# Building a Nanobody Interface on Cytochrome b5, One Candidate at a Time

The target is cytochrome b5 from *Saprospira grandis*, and the binder is a nanobody; residues are numbered sequentially along each chain.

Target sequence: MEELPLFSRSQLALRNGQDREEIWVAYQGLIYELNGSRLWRNGQHYGQWAGQDLTAELDQKAPHSAEHLKRFKLVGQLRL

Starting binder, the first parent sequence: QVQLQESGGGLVQAGGSLRLSCAVSGITSSDYIMYWYRQAPGKQRELVAIIARKGFTVYADSAKGRFTISRDNTKNTVYLQMDNLKPEDTAVYYCNAVYGDSRYWGQGTQVTVSS

Computed backbone of the complex, before any changes:
């Protein structure tokens, strides 16, 4: 993979498992695909976070919770 | 106007270390994602490391445990510290910044690791 594709906030929001089958989250501008994962159900509502930018949420709750994203496929980046 | 300038490449023996720098001009905020890529002769360019807008880091498997990406926002510079270098790390290393809707590339710096 040479370069990560850029996506708008609207494109991110559609990847919520309902409007489109993909389930994406963004963190600090990186977009991860969570499809088929059960790891993000550990104390969090899966549907609440689908298609969302979690930067503020994760940074406020715990500095280490974002490390769990690294298990998932990095699929793109969120444009400003 | 946006320019990326790599430096710090060179010839080093296996097991040695190098620190690459990517100096950024034309962007006055830290609101960019920086990538390090490398390309060896005859190979496709590959991702090495990412540092996201607020410092979250991601590494390719080949870099984990040996390379460290970091940024100094006061100098608007991103670094790649490369330790325990191996001959297979020989490549041209490029930095790539994504800011707004645009991608910016440096010219590359050669890293050569002799056995």
């Amino acid at each position: 993979m040479e370069e990560l594709p850029l996506f708008s906030r609207s494109q991110l929001a559609l990847r919520n498992g309902q409007d489109r089958e993909e389930i994406w989250v963004a963190y600090q501008g990186l977009i991860y695909e969570l499809n088929g994962s059960r790891l993000w159900r550990n104390g969090q509502h899966y549907g609440q976070w689908a298609g969302q930018d979690l930067t503020a949420e994760l940074d406020q709750k715990a500095p280490h919770s974002a490390e769990h994203l690294k298990r998932f496929k990095l699929v793109g980046q969120l444009r400003l | 106007q946006v320019q990326l300038q790599e430096s710090g490449g060179g010839l080093v023996q296996a097991g040695g270390s190098l620190r690459l720098s990517c100096a950024v001009s034309g962007i006055t905020s830290s609101d960019y994602i920086m990538y390090w890529y490398r390309q060896a002769p005859g190979k496709q360019r590959e991702l090495v490391a990412i540092i996201a807008r607020k410092g979250f880091t991601v590494y390719a498997d080949s870099a984990k445990g040996r390379f460290t990406i970091s940024r100094d926002n006061t100098k608007n510079t991103v670094y790649l510290q490369m330790d325990n270098l191996k001959p297979e790390d020989t490549a041209v290393y490029y930095c790539n910044a994504v800011y707004g809707d645009s991608r910016y590339w440096g010219q590359g710096t050669q890293v050569t690791v002799s056995s």

Structures and outcomes alike were computed by a predictive model, and no experiment has confirmed any of them.

## Across the Three Binding Loops

The first candidate combined three substitutions: Y35F in CDR1, F56L in CDR2 and V98R in CDR3. In the parent sequence, Y35 packed against the target's L4 and hydrogen-bonded to its Q77. F56 covered the target's Y27, Q28, L30, Y32, A66 and K70, while its backbone hydrogen-bonded to Q28. V98 sat against the target's L6 and Q77.

Where Y35F, F56L and V98R were made together, this binder's affinity was predicted to slip a long way. The model could not place the new side chains reliably, so there are no new contacts to read. Each change removed something plausible (a hydroxyl, an aromatic ring, a small greasy side chain), but the trio cannot say which mattered. The parent sequence stayed as it was.

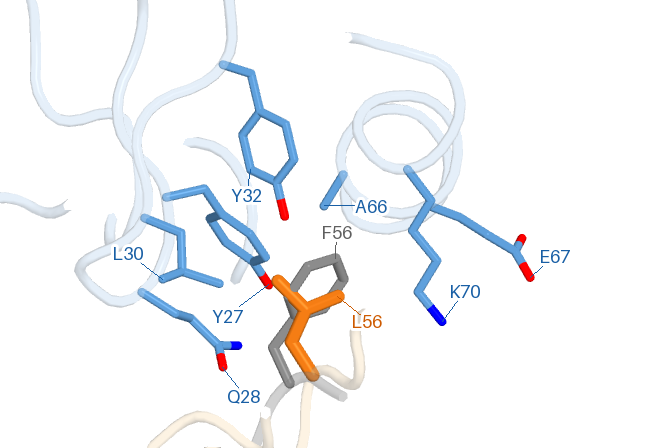
Close-up of F56L, with the old side chain in gray, the new one in orange and target residues including Y27, L30, Y32, A66 and K70 in blue. Throughout, dashed lines are the polar contacts of just the one model drawn; the text goes by what most predictions agree on, which may be fewer bonds.

The second candidate carried R53Y in CDR2 with V98L and D101S in CDR3. R53 packed on the target's L80, its side chain hydrogen-bonded to the backbone of L78, and its backbone paired with that of Q28. V98 touched the target's L6 and Q77, and D101 formed a salt bridge with R79.

The binding call for R53Y, V98L and D101S against the target was a large predicted loss. Again the modelled pose was too uncertain to give contacts. Serine carries no charge, so the salt bridge to the target's R79 could not have survived, which may be part of the cost. The parent sequence was kept.

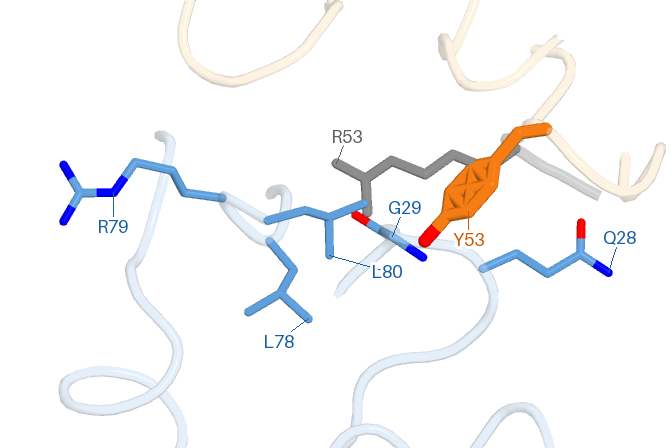
Close-up of R53Y, with the target's Q28, G29, L78, R79 and L80.

## Position 98 in CDR3

The next candidate made a single substitution, V98L. The valine it replaced packed on the target's L6 and Q77.

On the matter of V98L, binding was predicted to suffer badly. The new leucine had no dependable position in the model. Valine and leucine are both greasy and differ by only one carbon, so the contacts do not explain so large a drop. The parent sequence was unchanged.

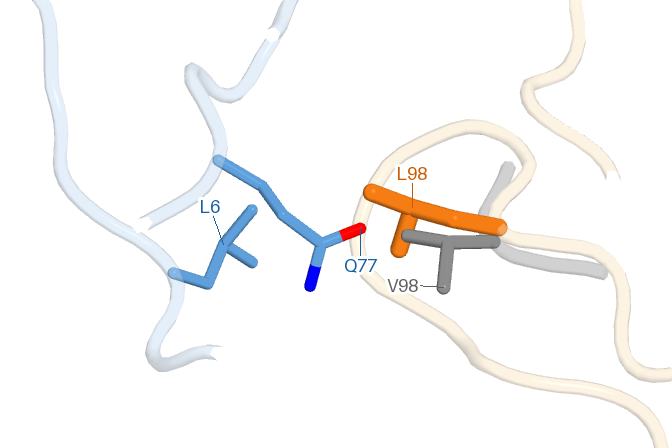
Close-up of V98L beside the target's L6 and Q77.

## The CDR2 Loop

F56L was then tried alone. As before, the phenylalanine lay against the target's Y27, Q28, L30, Y32, A66 and K70, with its backbone hydrogen-bonded to Q28.

The predicted affinity of the F56L variant, set against the parent sequence, came out far behind. No reliable contacts emerged for L56. Leucine is greasy too, but it is smaller and has no ring, so the likely loss is the broad aromatic surface that touched so many target residues. F56 remained.

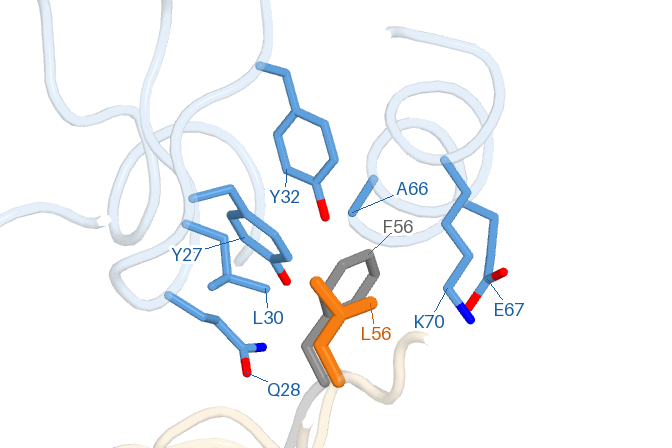
Close-up of F56L among target residues Y27, Q28, L30, Y32, A66, E67 and K70.

The following candidate made R53Y by itself. R53 packed on the target's L80, reached the backbone of L78 through its side chain, and paired backbone to backbone with Q28.

Where R53Y was made, this binder's affinity was predicted to climb, by a clear margin. Y53 now packed on the target's Q28, in place of the arginine's hydrogen bonds. Elsewhere, the binder's I33 gained contact with the target's Q77, and D101 packed on R79. An aromatic side chain probably suits this surface better than a charged one. Because R53Y succeeded alone, the earlier trio's loss more likely came from its companions. R53Y was carried forward into the parent sequence.

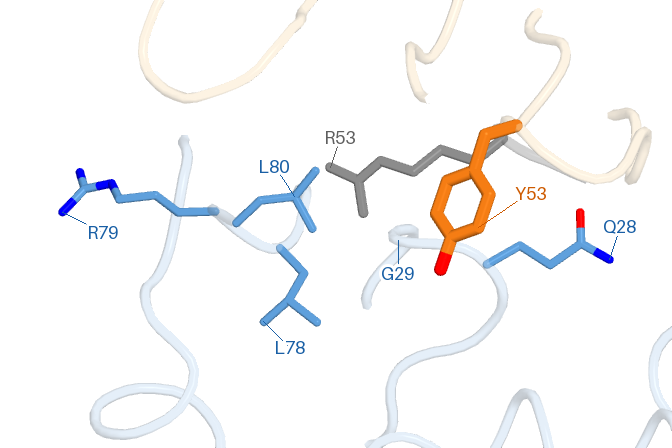
Close-up of R53Y, with the target's Q28, G29, L78, R79 and L80.

Next door, the candidate was K54G. K54 packed on the target's Q28 and hydrogen-bonded to it through its backbone.

The binding call for K54G against the target was a predicted gain, again a clear one. G54 kept the backbone hydrogen bond to Q28, although F56 no longer packed on that residue. Since glycine has no side chain, the likely reading is that the lysine's long, charged one was dispensable here. K54G joined R53Y, so the parent sequence now carried Y53 and G54.

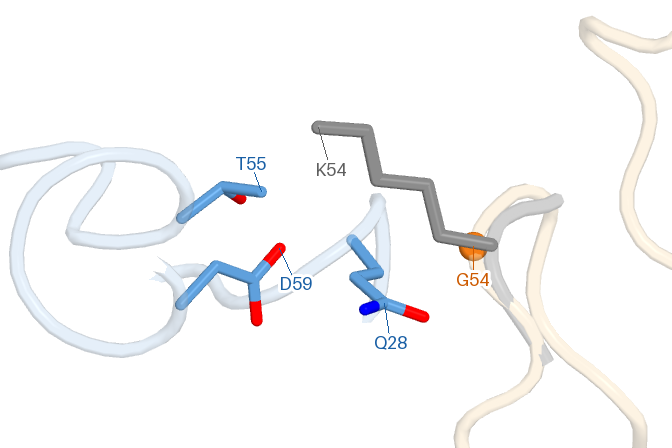
Close-up of K54G near the target's Q28, T55 and D59.

## CDR2 and Its Neighbors

The next candidate held three substitutions: I33N, Y53Q and F56V. I33, in CDR1, packed on the target's G29, L30 and Q77. Y53 touched the target's Q28, G29 and L80, and F56 lay on Y27, L30, Y32, A66 and K70 while its backbone held Q28.

On the matter of I33N, Y53Q and F56V, binding was predicted to suffer severely. None of the three replacements could be placed with confidence. Together they swapped a greasy side chain for a polar one and removed two aromatic rings, a plausible cost that cannot be divided among them. The parent sequence stood.

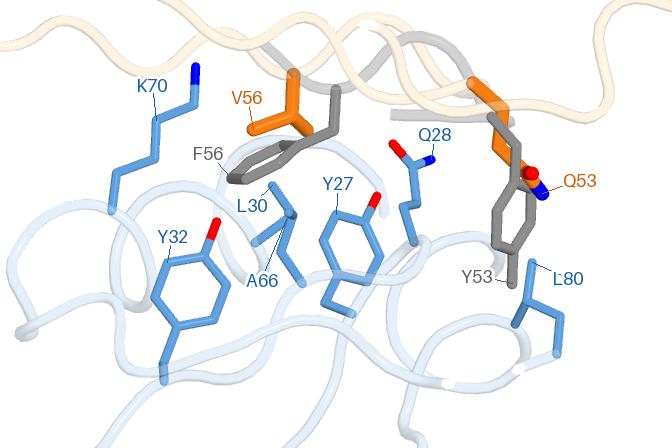
Close-up of F56V and Y53Q, with target residues including Y27, Q28, L30, Y32 and L80.

A52G, G54Q and V98I came next. A52 packed on the target's Q28 and L30, G54 offered its backbone to Q28, and V98 sat on L6 and Q77.

The modelled affinity of the A52G, G54Q and V98I variant, set against the parent sequence, came out far behind. The model settled on no trustworthy arrangement, and with three changes at once the contacts do not reveal the cause. The substitutions were dropped.

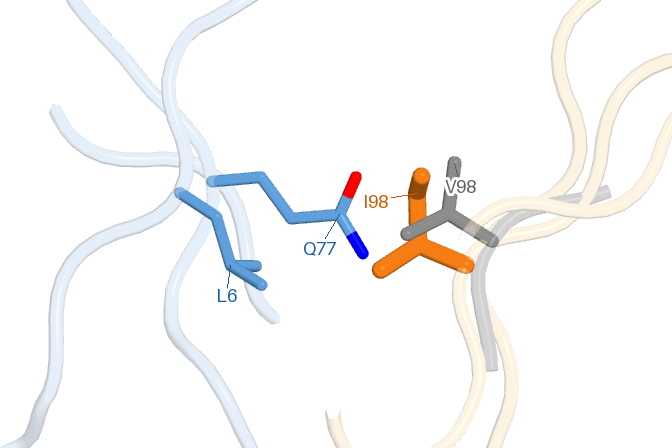
Close-up of V98I beside the target's L6 and Q77.

F56L was then tested on the newer parent sequence. There, F56 packed on the target's Y27, L30, Y32, A66 and K70 and kept its backbone hydrogen bond to Q28.

Where F56L was made, this binder's affinity was predicted to slip sharply. This time L56 could be placed: it touched the target's Y27 and K70 and kept the backbone hydrogen bond, but its contacts with L30, Y32 and A66 were gone. That supports the idea that leucine is too small to cover what the phenylalanine covered. F56 stayed.

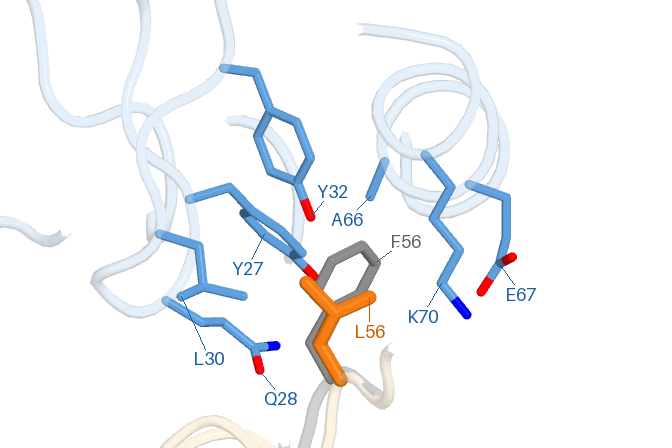
Close-up of F56L among target residues Y27, Q28, L30, Y32, A66, E67 and K70.

Another candidate joined Y35N, A52Q and T57W. Y35 packed on the target's L4 and hydrogen-bonded to Q77, A52 lay against Q28 and L30, and T57 hydrogen-bonded to K70 through its backbone.

The binding call for Y35N, A52Q and T57W against the target was a large predicted loss. No firm contacts could be assigned. Asparagine gives up the tyrosine's aromatic ring, while glutamine and tryptophan are much bulkier than what they replaced; any of these could have hurt. The parent sequence was retained.

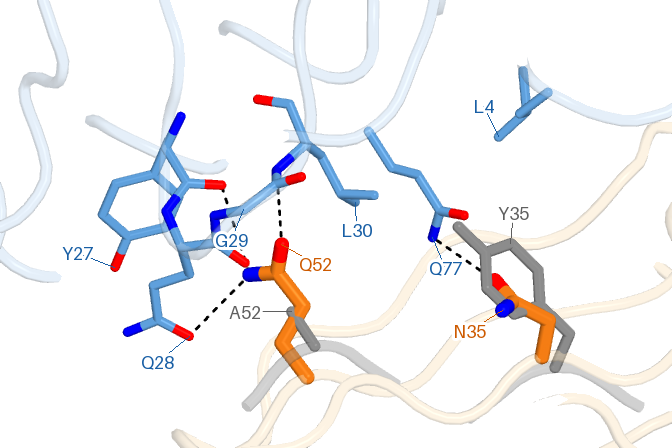
Close-up of A52Q and Y35N, with target residues including L4, Q28, L30 and Q77.

The next trio was Y53T, V98L and D101E. Y53 packed on the target's Q28, G29 and L80, V98 on L6 and Q77, and D101 both packed on R79 and formed a salt bridge with it.

On the matter of Y53T, V98L and D101E, binding was predicted to suffer greatly. The replacements had no settled position. Glutamate keeps aspartate's negative charge, so charge alone does not account for the result; losing the aromatic ring at 53 may have contributed. Nothing was carried forward.

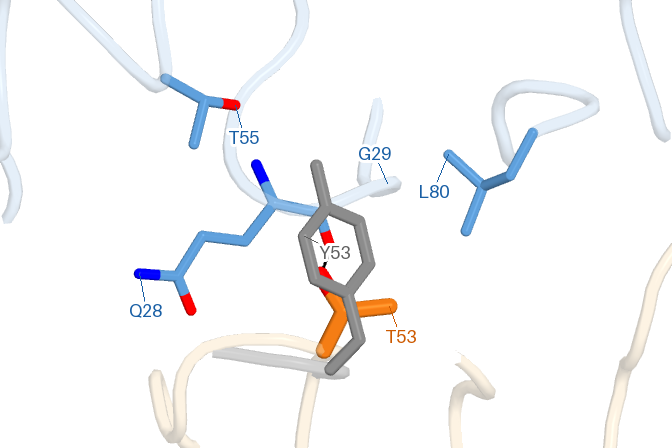
Close-up of Y53T near the target's Q28, G29, T55 and L80.

G55A, F56H and D101Q followed. G55 hydrogen-bonded to the target's Q28 through its backbone, F56 covered Y27, L30, Y32, A66 and K70, and D101 held R79 by packing and a salt bridge.

The predicted affinity of the G55A, F56H and D101Q variant, set against the parent sequence, came out far behind. Its contacts could not be read reliably. Glutamine is uncharged and histidine more polar than phenylalanine, so both the salt bridge and the greasy contact were probably weakened, in unknown proportion. The parent sequence remained.

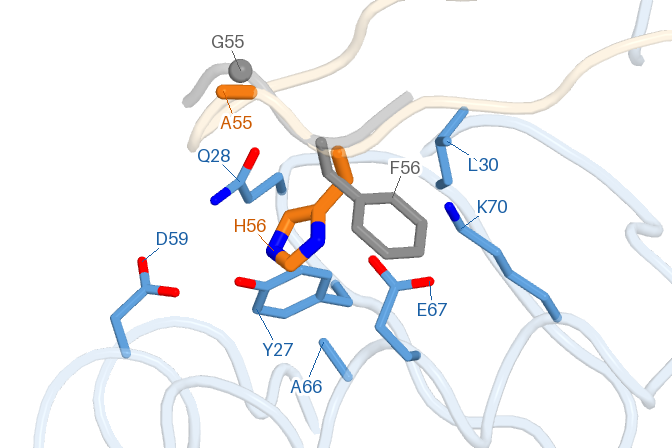
F56H and G55A laid onto the earlier design's pose, with target residues including Y27, Q28, L30, A66 and K70.

## All Three Loops, Then Position 53

This candidate combined D31L in CDR1, T57Q in CDR2 and V98L in CDR3. D31 made only marginal contact with the target's L80, T57 hydrogen-bonded to K70 through its backbone, and V98 packed on L6 and Q77.

Where D31L, T57Q and V98L were made together, this binder's affinity was predicted to climb clearly. L31 now packed on the target's L80, a sensible match of greasy partners. Q57 kept its backbone bond to K70, and L98 kept the old contacts while adding a backbone hydrogen bond to Q77. Y37 gained contact with E3, while D101 kept its salt bridge but no longer packed on R79. No single substitution can take the credit, and why L98 was tolerated here after failing alone is unexplained. All three joined Y53 and G54 in the parent sequence.

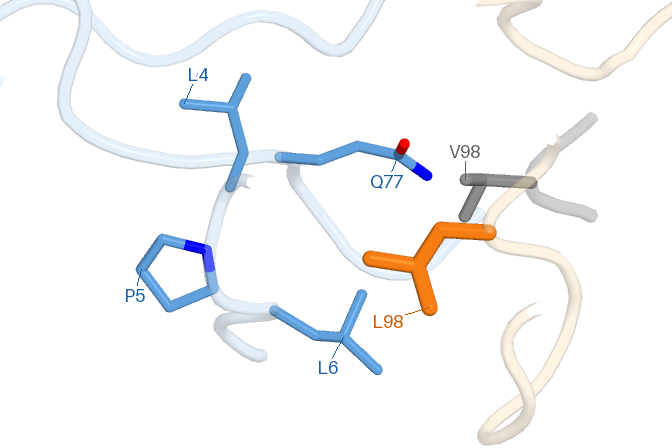
Close-up of V98L, with the target's L4, P5, L6 and Q77.

Y53P was tried next. Y53 packed on the target's Q28, G29 and L80.

The binding call for Y53P against the target was a large predicted loss. P53 could not be placed dependably. Proline is smaller and has no aromatic ring, which probably cost contact with this surface. Y53 was kept.

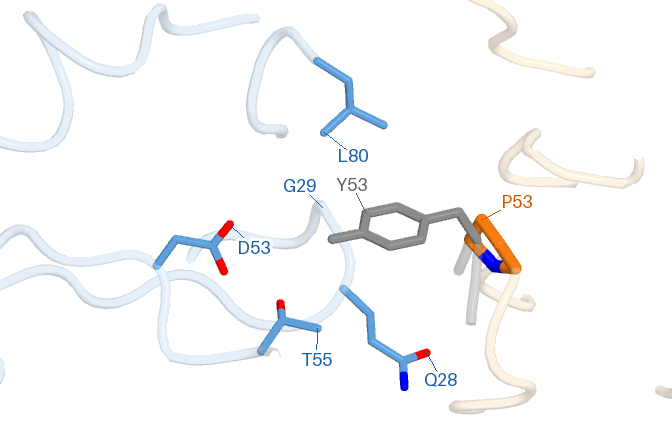
Close-up of Y53P near the target's Q28, G29, D53, T55 and L80.

## Charged Residues in CDR3

The next substitution was R103N. R103 packed on the target's E3, formed a salt bridge with it, and hydrogen-bonded through its side chain to the backbone of L4.

On the matter of R103N, binding was predicted to be essentially unaffected. N103 made only slight contact with E3, and the binder's Y37 lost its own contact there. Asparagine has no charge to pair with E3, so that salt bridge apparently contributed little to the prediction. With no gain to bank, R103 stayed in the parent sequence.

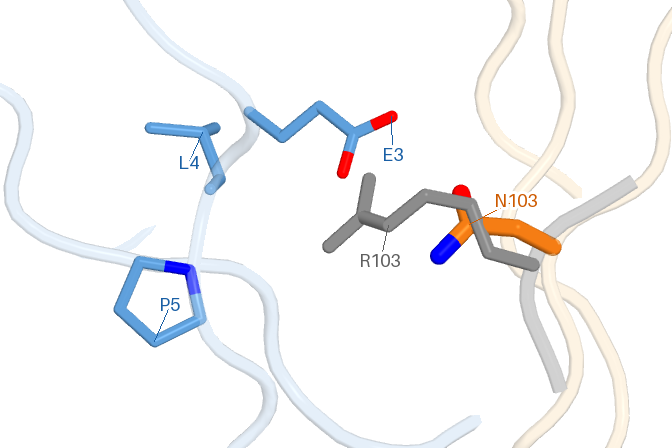
Close-up of R103N beside the target's E3, L4 and P5.

D101A followed. D101 formed a salt bridge with the target's R79.

The modelled affinity of the D101A variant, set against the parent sequence, came out far behind. A101 made only faint contact with the target's L6 and R79. R103 gained a hydrogen bond to Q77, but I33 lost Q77, Y35 lost L4 and Y37 lost E3. Alanine cannot form a salt bridge, and that is the likeliest root of the drop. D101 was retained.

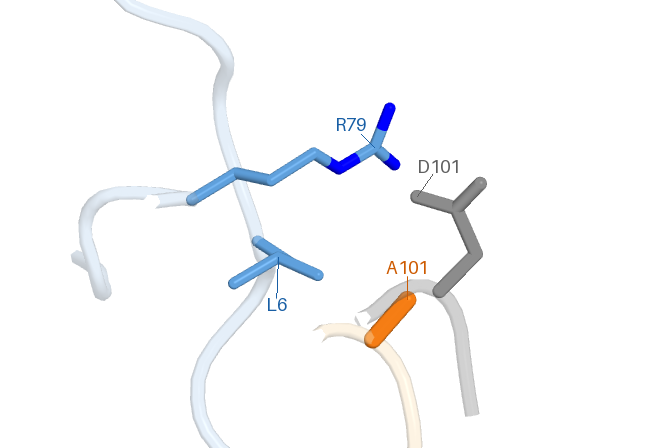
Close-up of D101A beside the target's L6 and R79.

## The Small and Greasy Positions Near L30

A52I came next. A52 packed on the target's Q28 and L30.

Where A52I was made, this binder's affinity was predicted to slip heavily. No trustworthy contacts were available for I52. Isoleucine is greasy like alanine but considerably larger, so a shortage of room is the probable reason. A52 stayed.

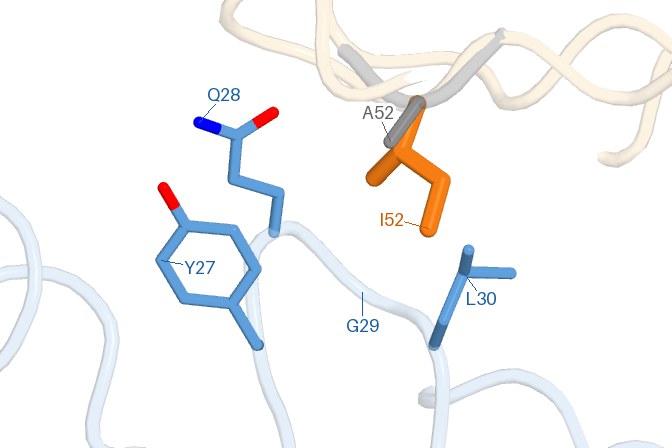
A52I laid onto the earlier design's pose, with the target's Y27, Q28, G29 and L30.

I33L was tried as well. I33 packed on the target's G29, L30, Q77 and L80.

The binding call for I33L against the target was a large predicted loss. L33 had no reliable placement. The two side chains have the same atoms and similar greasiness, differing only in where they branch, so the contacts do not explain the result beyond hinting that shape matters. I33 was kept.

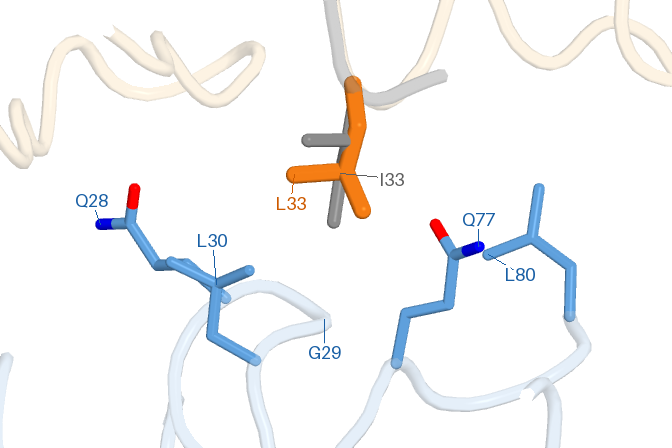
Close-up of I33L, with the target's Q28, G29, L30, Q77 and L80.

## The Final Design

The overall best was the parent sequence carrying D31L, R53Y, K54G, T57Q and V98L. Its affinity was predicted to be far better than the starting binder's, with a confidently modelled interface.

Final binder: QVQLQESGGGLVQAGGSLRLSCAVSGITSSLYIMYWYRQAPGKQRELVAIIAYGGFQVYADSAKGRFTISRDNTKNTVYLQMDNLKPEDTAVYYCNALYGDSRYWGQGTQVTVSS

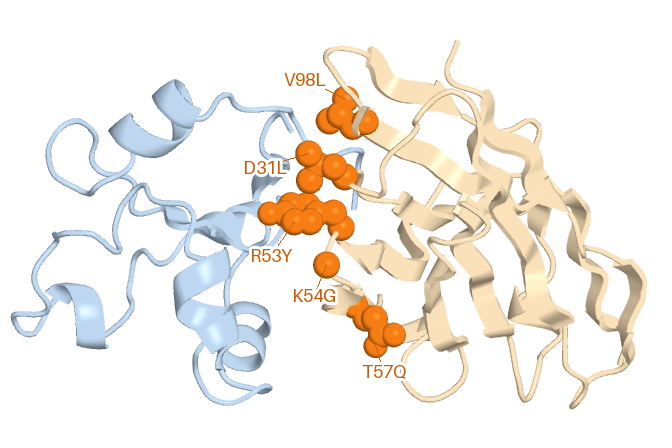
The whole final complex, with the target in pale blue, the binder in pale orange and the side chains that differ from the start as orange spheres.

## What This Target Wants from a Binder

The predictions favor a large aromatic side chain at position 56, lying across the target's Y27, L30, Y32, A66 and K70. Leucine failed there alone on two different parent sequences; valine and histidine failed only in company. At 53, tyrosine beat arginine and proline in single tests, and glutamine and threonine appeared only in losing groups.

They also favor a negative charge at 101 facing the target's R79. Alanine alone was costly, while serine, glutamine and even glutamate sat in losing groups, so aspartate is the safest choice. By contrast, the positive charge at 103 facing E3 looked optional.

Beside L30, the predictions favor isoleucine at 33 and a small alanine at 52. Larger isoleucine failed alone at 52; glycine and glutamine there were tested only in groups. Glycine at 54 was preferred to lysine, leaving the backbone to meet Q28. Tyrosine at 35 and glycine at 55 are worth keeping, though their replacements were never tested alone.

Position 98 calls for a greasy side chain, but also for caution: leucine lost alone in the starting binder, yet belonged to the winning group with L31 and Q57. The individual worth of those three remains open. The main things to avoid are shrinking the aromatics at 53 and 56, enlarging position 52, and removing the charge at 101.